Biochemist: The target is lipoate--protein ligase from the Asgard group.

Target sequence: MKKGEYKIPGGKLVRIEVETKGQKLEAIEITGDFFLHPESSLEQIELQLIGTPLGVKDLERKIKDVLKQFQAQLLGVNPRQLAECIMSTVQGK

Starting binder: NNSPAEEAERDRNFRIMLRAIDRAGDRVFGLPGATVEVIDRLFEAKSDFMERAGGSAEARRRAFDAFMEVARAQ

Backbone model:
Amino acid sequence: MKKGEYKIPGGKLVRIEVETKGQKLEAIEITGDFFLHPESSLEQIELQLIGTPLGVKDLERKIKDVLKQFQAQLLGVNPRQLAECIMSTVQGK
Amino acid sequence: NNSPAEEAERDRNFRIMLRAIDRAGDRVFGLPGATVEVIDRLFEAKSDFMERAGGSAEARRRAFDAFMEVARAQ
């Protein structure tokens, strides 16, 4: 399991834990100084990111799709920022 | 330096508290009276809790209680 911790502009903390197999996510956990409404959408983001190709654009698109699917509001960070944190963790940065 | 079992228990307890924080925040955000000021206070309290991930159990408990006090006042 790879782990990363990042400060987003404005000082918000994002923590990422990932496991990869080949060029795809196998497991992921996202925590940090953000809120989701409904809160259950975070689990759906984590689940639906499994199998997504490892690239910022692909990850961002999937996160946006899940937010739209559940009519969810993400407060404190945006999908691009989360995708960038995920790729940084995958790349050991 | 904690043993692997002690670290696992600490992480489990932290995640339990974090889930409660996220659910309480979600409840407040669903209220018709949620304001920018309330949202900002919740973010500040959550940020303090997140910074205590590596701290003592007592410090985490205080930060957790502080968050719940803000959320409960709503």
């Amino acid at each position: 399991m790879k782990k990363g911790e990042y400060k987003i502009p404005g000082g918000k903390l994002v923590r990422i834990e990932v496991e990869t197999k080949g060029q795809k996510l196998e497991a992921i956990e996202i925590t940090g100084d953000f809120f989701l409404h409904p809160e259950s959408s975070l689990e759906q983001i984590e689940l639906q990111l499994i199998g997504t190709p490892l690239g910022v654009k692909d990850l961002e698109r999937k996160i946006k799709d899940v937010l739209k699917q559940f009519q969810a509001q993400l407060l404190g960070v945006n999908p691009r920022q989360l995708a960038e944190c995920i790729m940084s963790t995958v790349q050991g940065k | 330096n904690n043993s692997p079992a002690e670290e696992a228990e600490r992480d489990r307890n932290f995640r339990i508290m974090l889930r409660a924080i996220d659910r309480a925040g979600d409840r407040v955000f669903g209220l018709p009276g949620a304001t920018v000021e309330v949202i900002d206070r919740l973010f500040e309290a959550k940020s303090d809790f997140m910074e205590r991930a590596g701290g003592s159990a007592e410090a985490r408990r205080r930060a957790f209680d502080a968050f719940m006090e803000v959320a409960r006042a709503q």

Structural biologist: Every structure and binding outcome here comes from computation, not experiment.

Biochemist: What does the first round, L18F+A34L in the binder, do?

Structural biologist: Predicted affinity rises, making this the current lead. In helix 1, L18 touches target T31, whereas F18 also reaches G32 and L42. A ring plausibly covers more of the surface exposed by glycine. Loop position 34 has no steady contact either way, though neither replacement is isolated.

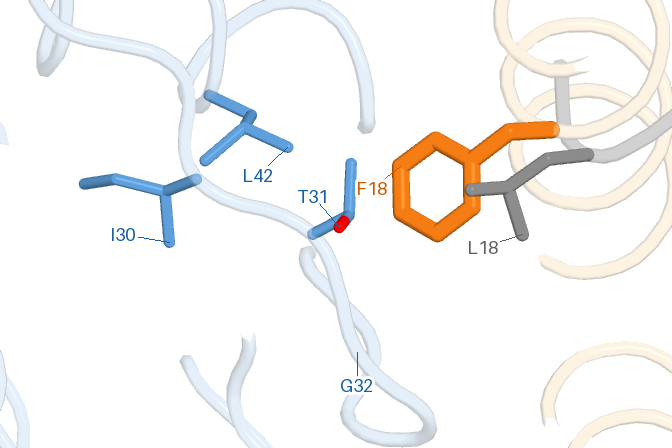
Binder L18F near target T31, G32 and L42, with the old side chain gray, the new one orange and target residues blue. These views use one predicted model apiece and draw its polar contacts as dashes; the text counts only contacts that most of the models share.

Biochemist: And D22R+S47K?

Structural biologist: It ranks far lower, with no reliable pose. D22 only grazes the target, but S47 in helix 2 hydrogen-bonds to target D33. Lysine might seem a natural partner for aspartate, yet either long side chain could be difficult to fit.

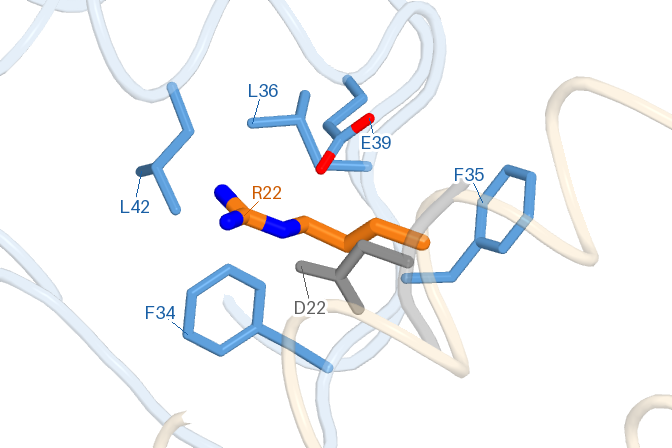
Binder D22R near target F34, F35, E39 and L42.

Biochemist: How does D22E+D26L fare?

Structural biologist: Predicted affinity falls sharply, and the placement is uncertain. In the lead, D26 of helix 1 hydrogen-bonds to target H37 and the backbone of E39. Leucine's side chain can do neither, while E22 could bring negative charge closer to target E39.

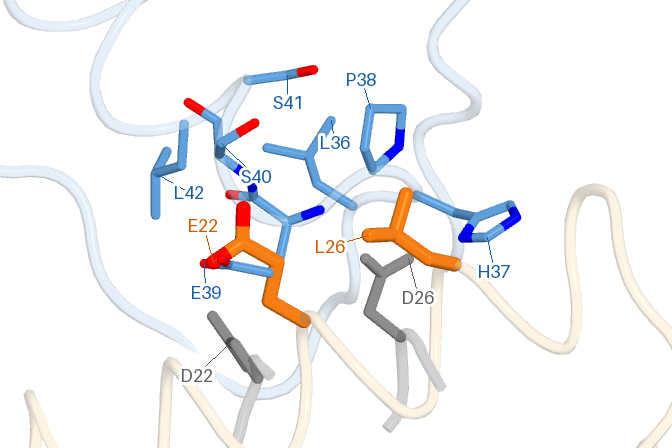
Binder D26L and D22E, overlaid on the earlier pose, near target H37, P38 and E39.

Biochemist: What about F18L+F43W?

Structural biologist: That is far inferior by the score. Back to leucine, position 18 keeps only target T31. F43 in helix 2 lies against target K12, D33, F34, F35, L75 and G76, but W43 retains just K12 and F35. The larger ring may not settle into that site.

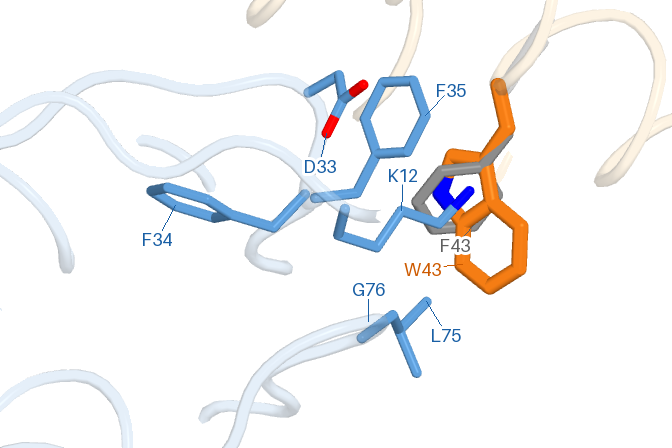
Binder F43W near target K12, F35, L75 and G76.

Biochemist: Next is D22N+G54R.

Structural biologist: Predicted affinity is higher, and both replacements enter the current lead. N22 rests against target E39, perhaps helped by shedding its negative charge. In the loop, where glycine had no steady contact, R54 forms a salt bridge with target E5. Binder R15 also regains a bridge to target E17 that was lost in round one.

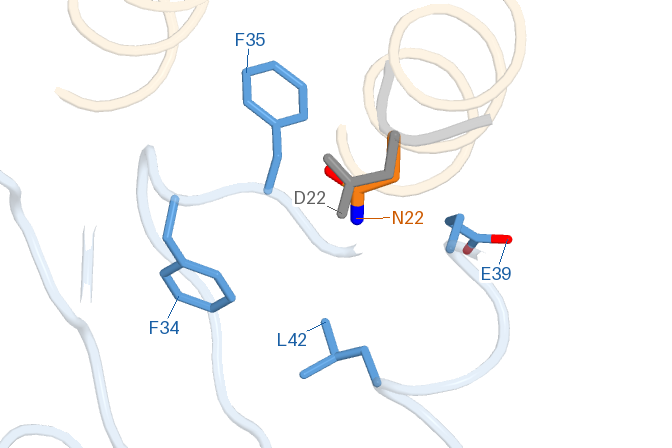
Binder D22N near target F34, F35, E39 and L42.

Biochemist: What happens with A53R+E69R?

Structural biologist: It ranks lower. Loop residue A53 only brushes target R15; R53 gains a salt bridge with target E17 but puts positive charge beside that arginine, which may offset the gain. Binder F14 also loses target T31. Position 69, in helix 3, makes no steady contact before or after.

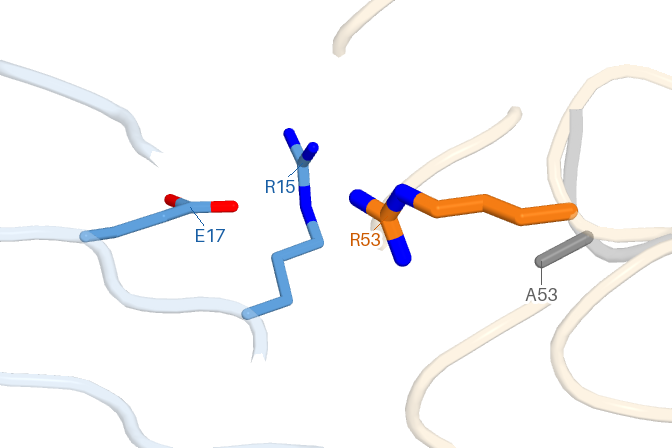
Binder A53R near target R15 and E17.

Biochemist: And F18T+M50L?

Structural biologist: Predicted affinity is much lower, with no trustworthy pose. The lead's F18 covers target T31 and L42, while M50 in helix 2 spans target L13, R15 and T31 through D33. Small threonine and branched leucine may lack the reach to cover that surface.

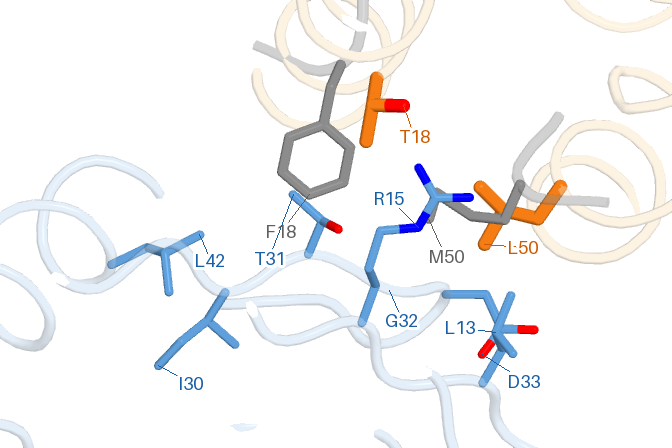
Binder M50L and F18T near target L13, T31, G32 and L42.

Biochemist: How about N22L+F29W+R54P?

Structural biologist: It ranks far lower and cannot be placed confidently. F29 in helix 1 sits against target F35, H37 and L75, where tryptophan may be too bulky. Proline also gives up the bridge to target E5, and L22 offers target E39 no polar partner. Any of these could matter.

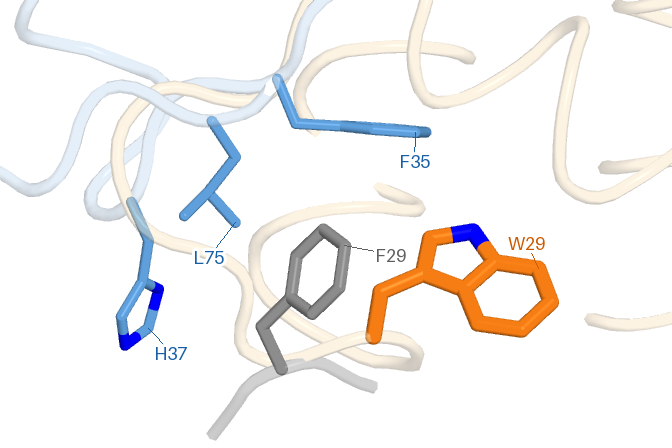
Binder F29W, overlaid on the earlier pose, near target F35, H37 and L75.

Biochemist: What does F14K+K46I give?

Structural biologist: A steep fall in predicted affinity, without a dependable pose. K46 in helix 2 hydrogen-bonds to the backbone of target G32 and F34, which isoleucine's side chain cannot do. K14 meanwhile replaces a ring resting on target T31 with a flexible, charged chain.

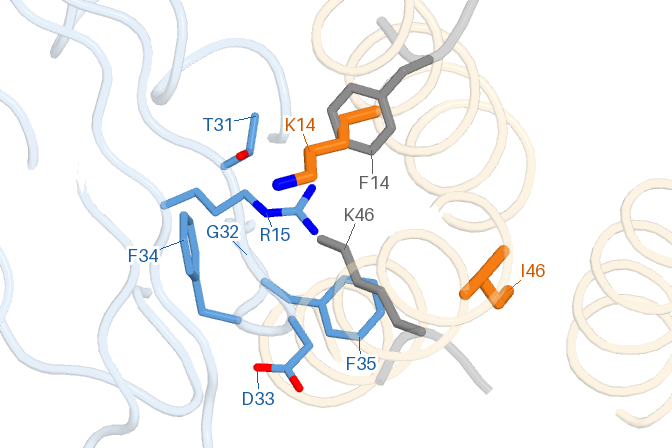
Binder K46I and F14K, overlaid on the earlier pose, near target T31, G32 and F34.

Biochemist: Then F43D+A53N?

Structural biologist: It is far inferior by the score, and its position is unresolved. Aspartate removes the ring from a largely nonpolar site and could put negative charge near target D33. That seems the likelier cause, since A53 hardly touches the target, but N53 cannot be excluded.

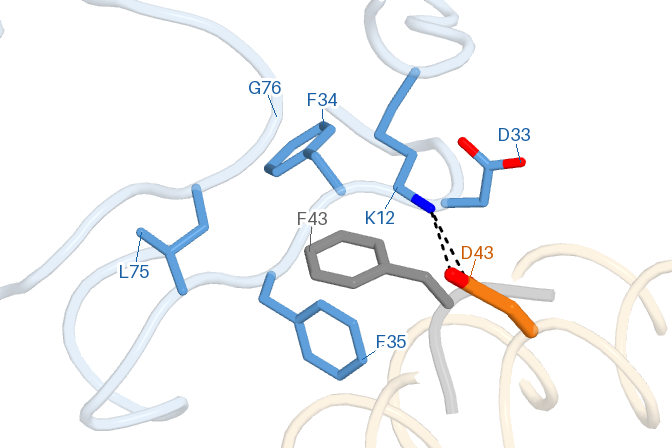
Binder F43D near target D33, F34, F35 and L75.

Biochemist: And K46R+A53F?

Structural biologist: Predicted affinity falls a long way, with no convincing pose. Arginine keeps the charge, but its broad, flat tip may not suit the target backbone groups that lysine reaches. F53 adds bulk near target R15, so the cause is ambiguous.

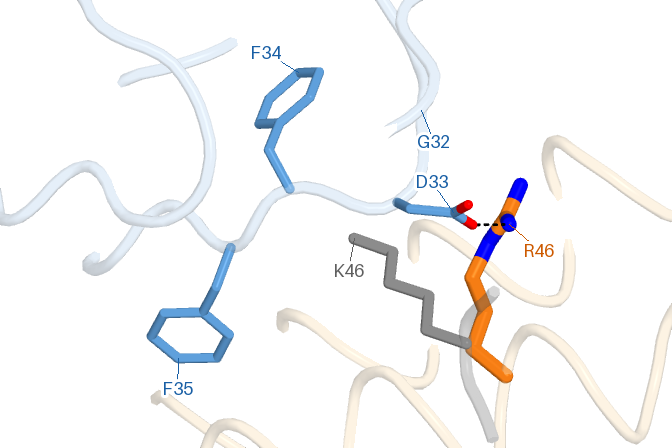
Binder K46R near target G32, D33, F34 and F35.

Biochemist: What comes of R15K+S47H+A53R?

Structural biologist: It ranks higher and becomes the current lead. K15 in helix 1 keeps the salt bridges to target E17 and E29, and H47 keeps the hydrogen bond to target D33. R53, still near target R15, now bridges to E5 and lies against L13, while binder D11 gains a bridge to target R15. Compared with round six, this suggests that arginine's value at 53 depends on the accompanying replacements.

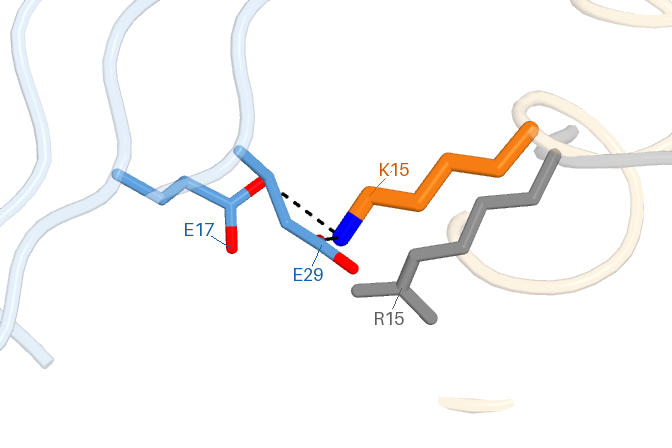
Binder R15K near target E17 and E29.

Biochemist: How does K15R+F43L compare?

Structural biologist: Predicted affinity is far lower. Binder R15 keeps the same acidic partners, but L43 holds only target F34 and F35, losing K12, D33, L75 and G76. Leucine probably underfills the site. Binder D11 also loses its bridge to target R15.

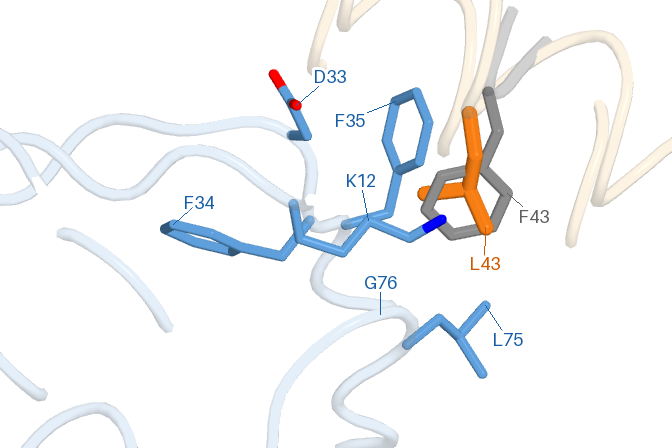
Binder F43L near target K12, F34, F35 and L75.

Biochemist: And G25A+R53F?

Structural biologist: It is superior by the score, so the current lead takes both. G25 barely reaches target F35; alanine's methyl group packs against it, and alanine generally favors helices. F53 gives up the bridge to target E5 but rests on target R15 without charge repulsion. Binder D11 switches its bridge to target K3. F53 is tolerated here, which points toward K46R as the problem in round eleven, although the backgrounds differ.

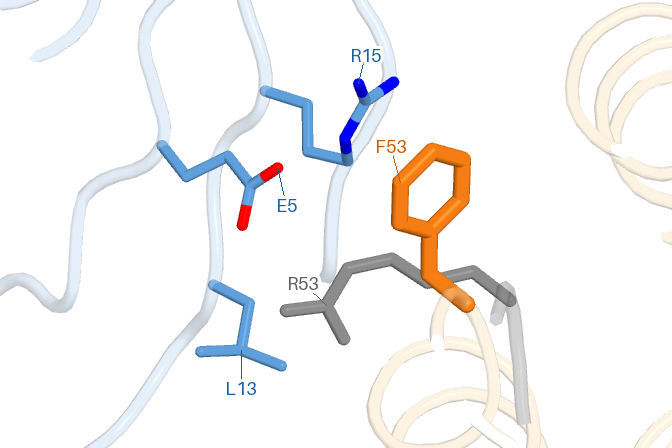
Binder R53F near target E5, L13 and R15.

Biochemist: What about F18H+D26Q?

Structural biologist: It ranks much lower, with no reliable placement. Histidine is smaller and more polar than the ring covering target T31, G32 and L42. Glutamine is longer than D26 and uncharged, so it may miss the hydrogen bonds to target H37 and E39.

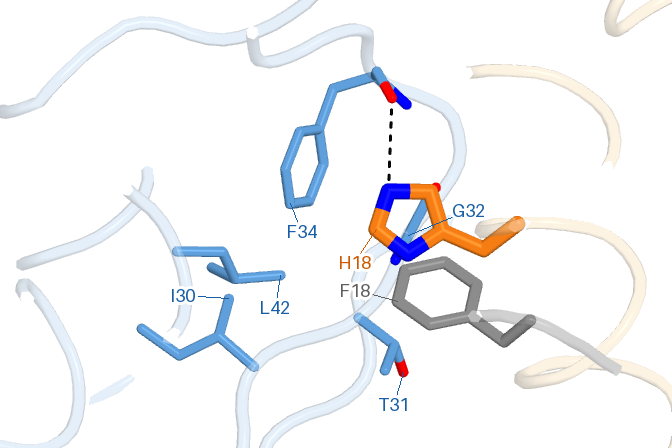
Binder F18H near target T31, G32 and L42.

Biochemist: And F18I+F53I?

Structural biologist: Predicted affinity falls. I53 still contacts target R15, but I18 scarcely reaches T31 and loses G32 and L42. Binder F14 and M50 lose target T31 too. Hydrophobicity alone seems insufficient at position 18.

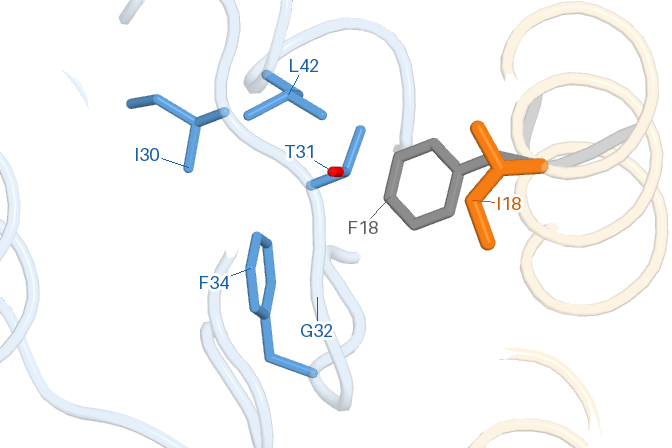
Binder F18I near target T31, G32 and L42.

Biochemist: Which design is best overall?

Structural biologist: The lead from round fourteen, carrying R15K+L18F+D22N+G25A+A34L+S47H+A53F+G54R relative to the start. Its predicted affinity is far higher, and its modelled interface is confident.

Final sequence: NNSPAEEAERDRNFKIMFRAINRAADRVFGLPGLTVEVIDRLFEAKHDFMERFRGSAEARRRAFDAFMEVARAQ

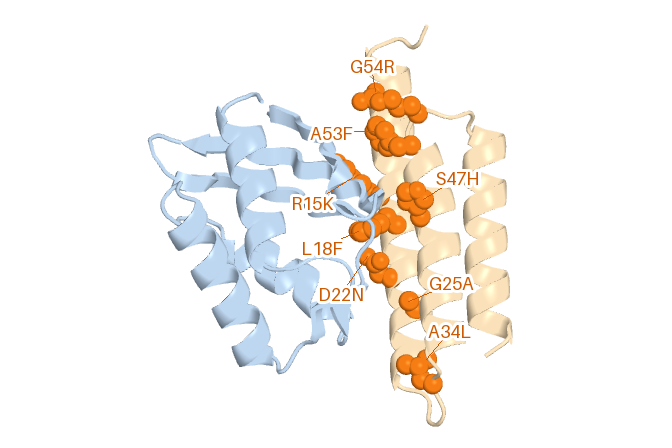
The final complex, with the target pale blue, the binder pale orange and side chains that differ from the start as orange spheres.

Biochemist: So what does this target want from a binder?

Structural biologist: The predictions favor a closely fitted nonpolar core. Binder A25, F29, L42, F43, K46 and F67 surround target F35, while F14, F18 and M50 cover the stretch around target T31. Phenylalanine is preferred at 18 and 43, where every alternative belongs to a lower-ranking design.

They also favor specific polar partners: binder D26 for target H37 and the E39 backbone, K46 for the target G32 and F34 backbone, and a hydrogen-bonding residue at 47 for target D33. At the edges, positive residues at 15 and 54 meet target glutamates, neutral N22 sits by target E39, and F53 rests on target R15.

The predictions argue against shrinking the core residues, enlarging F29 or F43 to tryptophan, burying an acid at 43, or replacing D26 or K46, even with similar residues. Because every round combines replacements, these individual preferences remain inferences.